Client: The target is a cytochrome b5 heme-binding domain-containing protein from Culicomorpha.

Target sequence: MATKEFTIAEVAEHNKREDLYLIIKDEVYDLTKFAQEHPGGEEILVEYAGKESTEAFDDIGHSQDAKDIMKKYHVGTIVEDERRSNKKKQKEEQKKSSSSSWFSNIKSKFF

Starting binder: SEEEEVERYMEIVKRRSEEAKRRLRRARENGASEEEIEELEDYYIYNEFNLIPLVKMLRRLRRRRQ

The two are predicted to dock like this:
């Protein structure tokens, strides 16, 4: 239960080979040890370090085994008022999706 | 093209991930040491995590090329 809380700005500071974090579903993961395996692979991970990665993570569809292993690298949670899960941004996202309201029209045609 | 290069690398990483997953399961079944299990877990999840920036890169390249 002793979980450290981070602001998004705090996580963004961890964007280096020797200090590398990611945000996935409001949880913060320390991936620093993976930046040192070899030059070719690590540089891609470093370029996206310190950033929100929930959508990409969901697109991949990681196995339950991978999700369980990820917990080993968990170092904290995003502070409550910055979390995606409980932001009033869901309301704002719906309103800002009005520029994509033709998507809504397409969806209603499918229904 | 850059998109094709990213797609090829994603396939390599996916293949490595599947191989690592299989090796990890076998090691667990055989009662491997905690250090050996941790090394295999790290390699497996390393490959899984490297897919994240590749997906982001591919989405950006496809959006730009559209």
């Amino acid at each position: 239960m002793a979980t450290k809380e981070f602001t998004i700005a705090e996580v963004a500071e961890h964007n280096k080979r020797e200090d590398l974090y990611l945000i996935i579903k409001d949880e913060v993961y320390d991936l620093t040890k993976f930046a040192q395996e070899h030059p070719g692979g690590e540089e891609i991970l470093v370029e996206y370090a310190g950033k929100e990665s929930t959508e990409a993570f969901d697109d991949i569809g990681h196995s339950q085994d991978a999700k369980d292993i990820m917990k080993k690298y968990h170092v904290g949670t995003i502070v409550e008022d910055e979390r995606r899960s409980n932001k009033k941004k869901q309301k704002e996202e719906q309103k800002k999706s009005s520029s994509s309201s033709w998507f809504s029209n397409i969806k209603s045609k499918f229904f | 093209s850059e998109e094709e290069e990213v797609e090829r690398y994603m396939e390599i990483v996916k293949r490595r991930s599947e191989e690592a997953k299989r090796r990890l399961r076998r090691a667990r079944e055989n009662g491997a040491s905690e250090e050996e299990i941790e090394e295999l877990e790290d390699y497996y999840i390393y490959n899984e995590f490297n897919l994240i920036p590749l997906v982001k890169m591919l989405r950006r390249l496809r959006r730009r090329r559209q």

Consultant: These structures and binding effects are model predictions, so experiments might show something different.

Client: What does E38S/M57R do to the binder?

Consultant: It scores about level with the start, which remains the template. Binder Glu38 and Met57 only graze the target. Ser38 hydrogen-bonds to target Lys72 and Arg57 forms a salt bridge with target Glu47, without a net benefit.

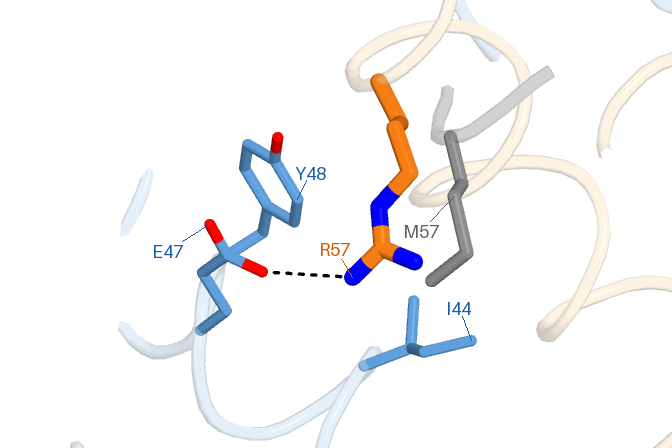
M57R beside target Ile44, Glu47 and Tyr48, with the old side chain gray, the new one orange and target residues blue. Only one of the repeated predictions is pictured each time, with dashes for its possible hydrogen bonds; the text follows the consensus of the predictions, so the two can differ.

Client: And E18R/M57R/R59K?

Consultant: Predicted binding is essentially unchanged, so the template stays. Binder position 18 has no lasting contact either way, and Lys59 keeps the arginine's salt bridges to target Glu55 and Asp59. Binder Arg57 and Arg60 pair with target Glu47, while binder Tyr9 leaves target Ile44.

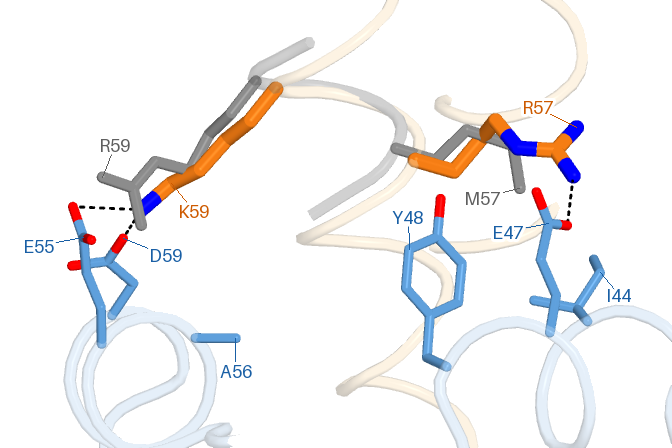
R59K/M57R near target Glu47, Glu55 and Asp59.

Client: What about R28Y/E38V/E41L?

Consultant: This mutant is predicted to bind far worse, with no reliable placement. In the template, binder Arg28 pairs with target Asp65, and binder Glu41 with target Lys72. Neutral replacements cannot form those salt bridges, which may explain the drop.

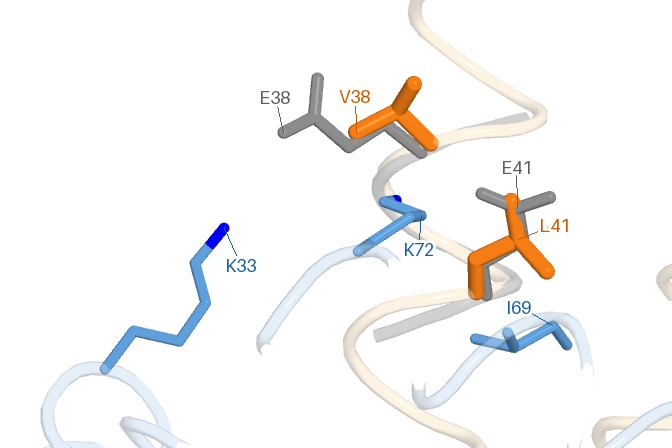
E41L/E38V overlaid on the template's pose, near target Lys33, Ile69 and Lys72.

Client: How does D42W/E48K/K56F fare?

Consultant: It scores far below the template, and its position is uncertain. The mutations remove binder Asp42's salt bridges to target Lys33 and Lys72, Glu48's hydrogen bond to target His62, and Lys56's hydrogen bonds to target Ser53 and the Glu52 backbone. Their separate costs are unknown.

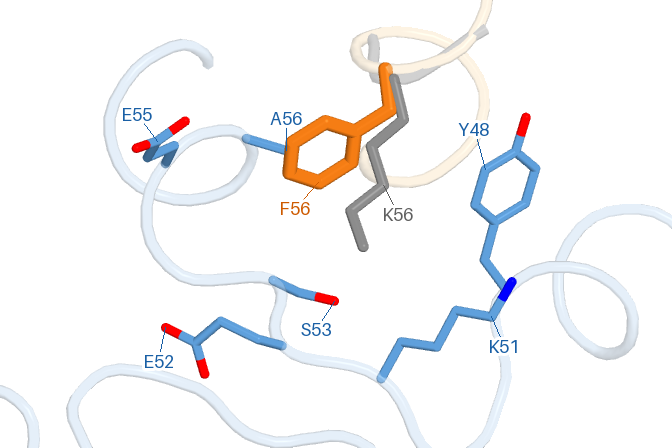
K56F overlaid on the template's pose, near target Tyr48, Glu52 and Ser53.

Client: K21F/E38D/M57W?

Consultant: The modelled interface neither improves nor deteriorates appreciably, and the template stands. Binder Phe21 rests on target Asp65, Asp38 pairs with target Lys72, and Trp57 covers target Ile44, which binder Tyr9 leaves. Firming up these glancing contacts apparently adds little.

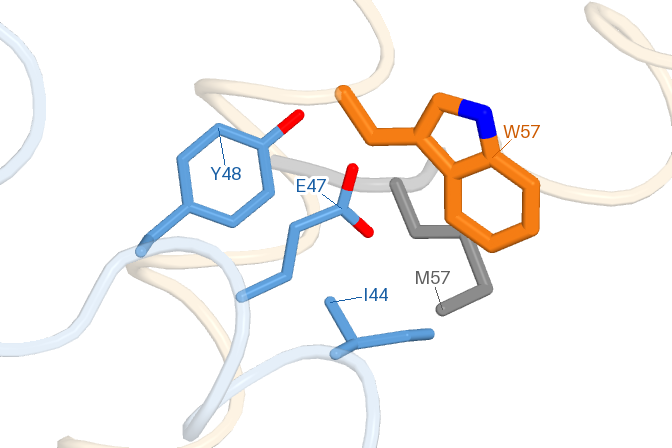
M57W beside target Ile44, Glu47 and Tyr48.

Client: What happens with Y44R/V55T/R60E?

Consultant: It is predicted to destabilize the complex greatly, leaving no dependable pose. Binder Tyr44 hydrogen-bonds to target Ser63 and lies against Asp65, Ala66 and Ile69, while binder Val55 meets target Ala56 and Ile60. More polar replacements may suit these largely nonpolar spots poorly. Binder Arg60 hardly engages the target to begin with.

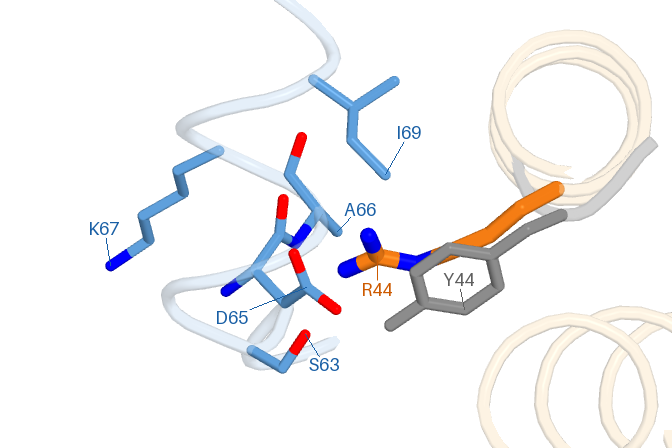
Y44R overlaid on the template's pose, near target Ser63, Ala66 and Ile69.

Client: And P53A/V55M?

Consultant: It is predicted to bind better and becomes the template. Binder Ala53 keeps proline's contacts with target Ile44 and Leu45, though not Tyr48. The longer Met55 reaches target Asp59 as well as Ala56 and Ile60. Binder Glu5 and Val6 also meet Phe103 in the target's tail. Removing a proline from the second helix may help, as may methionine's reach.

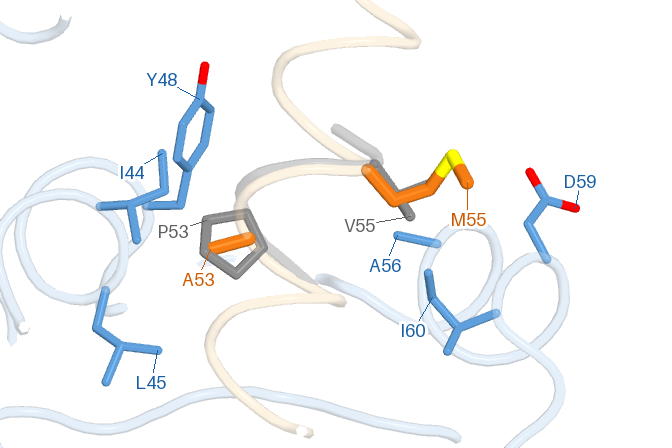
P53A/V55M near target Ile44, Leu45 and Ile60, with the old binder overlaid on the new pose.

Client: What about E38L/E48K/L51V?

Consultant: The modelled interface deteriorates, and the pose shifts. Binder Leu38 touches target Lys72 but forfeits the glutamate's salt bridge to Lys33. Lys48 loses target His62, and the shorter Val51 no longer reaches target Ile60. The salt bridges from binder Arg28 to target Asp65 and binder Asp42 to target Lys33 also break.

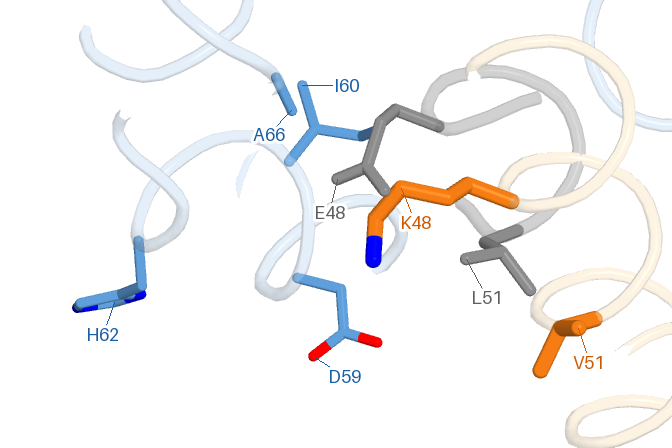
E48K/L51V near target Ile60, His62 and Ala66.

Client: V6A/M55R/K56M?

Consultant: That scores far below the template. Binder Ala6 still touches target Phe103. Arg55 trades packing on target Ala56 and Ile60 for a salt bridge to Asp59, and Met56 retains only target Tyr48 of lysine's partners. Lost nonpolar coverage is a plausible cause, though no mutation is isolated.

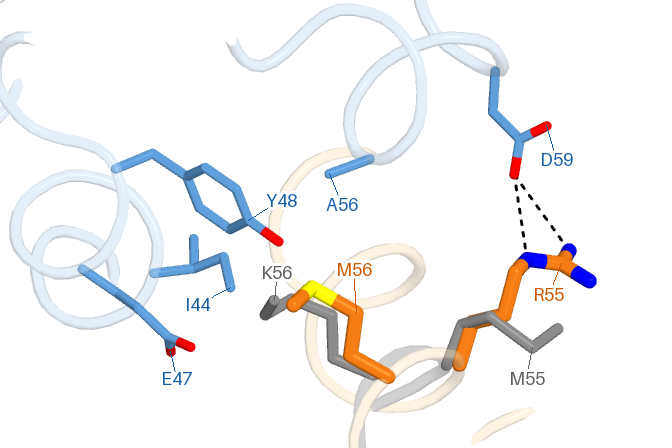
K56M/M55R near target Tyr48, Ala56 and Asp59, with the old binder overlaid on the new pose.

Client: How about E2Y/E41F/I45D?

Consultant: Predicted binding is far worse, and no trustworthy pose emerges. Binder Ile45 sits among target Phe34, Ala66, Ile69, Met70 and Tyr73, where burying a charged aspartate would probably be costly. Phe41 also removes a salt bridge to target Lys72, while binder Glu2 is peripheral.

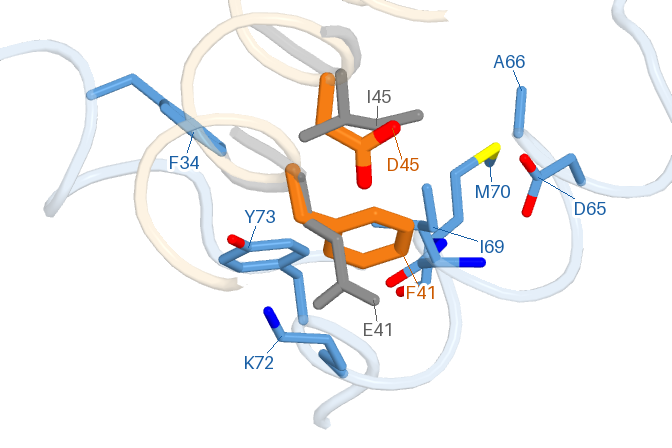
I45D/E41F overlaid on the template's pose, near target Phe34, Ile69, Met70 and Lys72.

Client: And K21E/M57R/R60E?

Consultant: The modelled interface improves, making this the template. Binder Glu60 hydrogen-bonds to target Tyr48 and removes a positive charge near target Lys51, perhaps relieving repulsion. Arg57 keeps methionine's packing on target Ile44 and Tyr48, and position 21 still only brushes target Ser63. The tail contacts of binder Glu5 and Val6 vanish, so they seem dispensable.

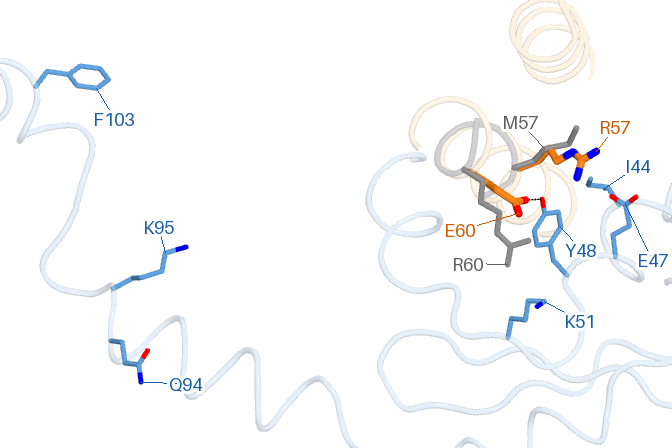
M57R/R60E near target Ile44, Glu47, Tyr48 and Lys51.

Client: What does L24M/I45V/E48K do?

Consultant: It is predicted to bind worse. Binder Met24 gains target Ile69, but Val45 loses target Ala66 and Met70, and Lys48 touches target His62 without glutamate's hydrogen bond. Every mutant carrying E48K so far has scored lower, which casts suspicion on it.

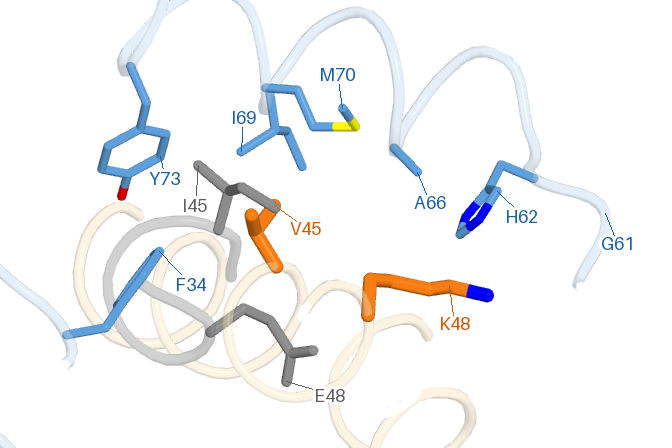
I45V/E48K near target Phe34, His62, Ala66 and Met70.

Client: Y9P/R59V?

Consultant: It scores below the template. Valine is short and uncharged, so binder position 59 loses its salt bridges to target Glu55 and Asp59. Binder Tyr9 has little contact to lose, but proline may disturb the first helix.

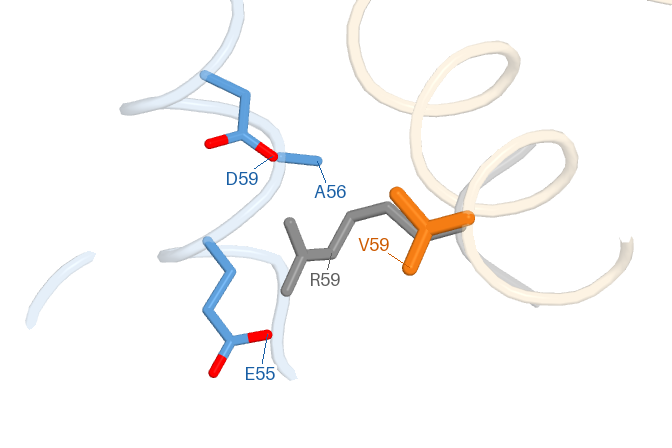
R59V beside target Glu55, Ala56 and Asp59.

Client: What about E38Q/D42V?

Consultant: The pair is predicted to destabilize the complex. Binder Val42 touches target Phe34 but gives up aspartate's salt bridges to Lys33 and Lys72 and its hydrogen bond to Tyr73. That is the likelier cause, since Gln38 loses only a faint contact.

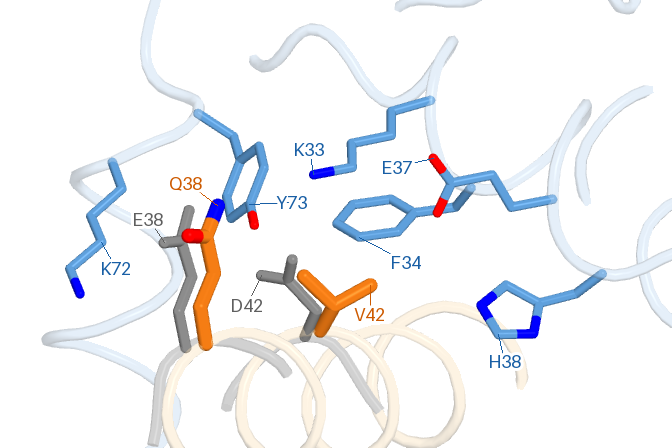
D42V/E38Q near target Lys33, Phe34, Lys72 and Tyr73.

Client: And E38S/I45V/R59K?

Consultant: This mutant scores far above the template and replaces it. Binder Ser38 hydrogen-bonds to target Lys72. Val45 loses target Phe34 but holds Ala66, Ile69, Met70 and Tyr73, and Lys59 keeps the salt bridge to target Asp59. Each mutation has appeared in a level or poorer mutant, so context seems to matter. The contacts don't explain so large a gain.

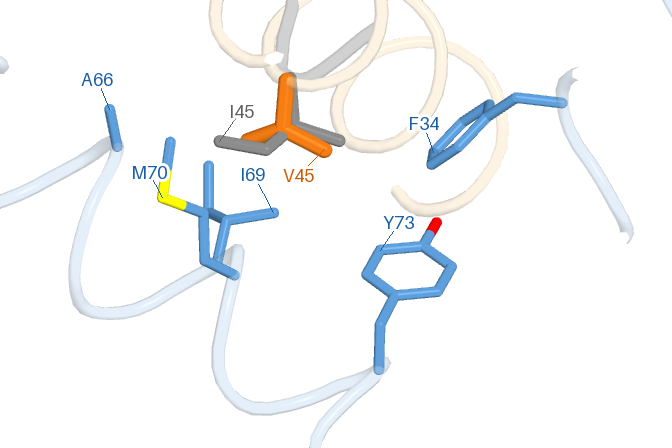
I45V among target Phe34, Ala66, Ile69, Met70 and Tyr73.

Client: How does L54I/K56M fare?

Consultant: It is predicted to stabilize the complex and is carried forward. Binder Ile54 rests on target Ile44 as leucine does. Met56 gives up a hydrogen bond to the target's Glu52 backbone but packs against Tyr48, Ser53 and Ala56, and binder Tyr43 gains target His38. Methionine fits more fully here than it does beside binder Arg55, so its value may depend on its neighbors.

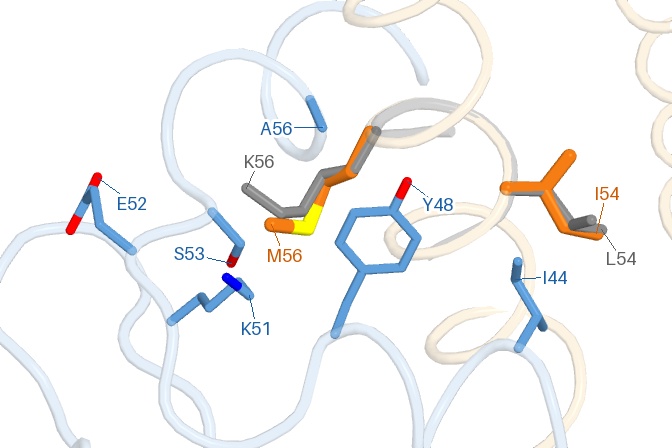
K56M/L54I near target Ile44, Tyr48, Ser53 and Ala56.

Client: Y9I/Y44L/M55N?

Consultant: Predicted binding is worse. Binder Leu44 keeps target Ala66 but loses Ile69 and tyrosine's hydrogen bond to Ser63. Asn55 hydrogen-bonds to the target's Ala56 backbone, yet drops Asp59 and puts a polar group against Ile60. Ile9 has no lasting contact, and binder Ser38 loses target Lys72.

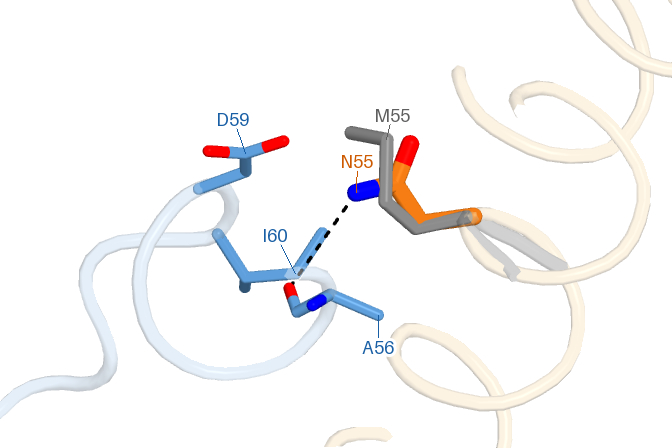
M55N beside target Ala56, Asp59 and Ile60.

Client: Which design comes out best overall?

Consultant: The template carrying K21E/E38S/I45V/P53A/L54I/V55M/K56M/M57R/R59K/R60E. It is predicted to bind far better than the start, with a confidently modelled interface.

Final binder: SEEEEVERYMEIVKRRSEEAERRLRRARENGASEEEISELEDYYVYNEFNLIAIMMRLKELRRRRQ

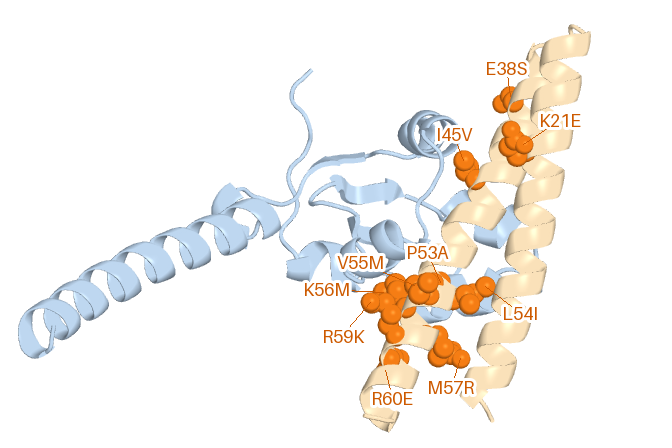
The final complex, with the target pale blue, the binder pale orange and side chains that differ from the start as orange spheres.

Client: What does this target want from a binder?

Consultant: The predictions favor a second helix with a nonpolar contact face. Binder Val45 and Phe49 cover the patch around target Met70, Ala53 and Ile54 meet target Ile44, Leu51 and Met55 meet target Ile60, and Met56 lies against target Tyr48. Binder Tyr44 supplies both a ring for packing and a hydrogen bond to target Ser63.

Around that face, they favor complementary polar groups: binder acids at 41 and 42 for target Lys72 and Lys33, Glu48 for target His62, Glu60 for target Tyr48, and positive residues at 28, 57 and 59 for target Asp65, Glu47 and Asp59.

They disfavor charge at binder position 45, polar residues at 55, lysine at 48, replacing Tyr44, and stripping the charge from 41, 42 or 59. Since the mutations all come in combinations, these individual preferences remain inferences.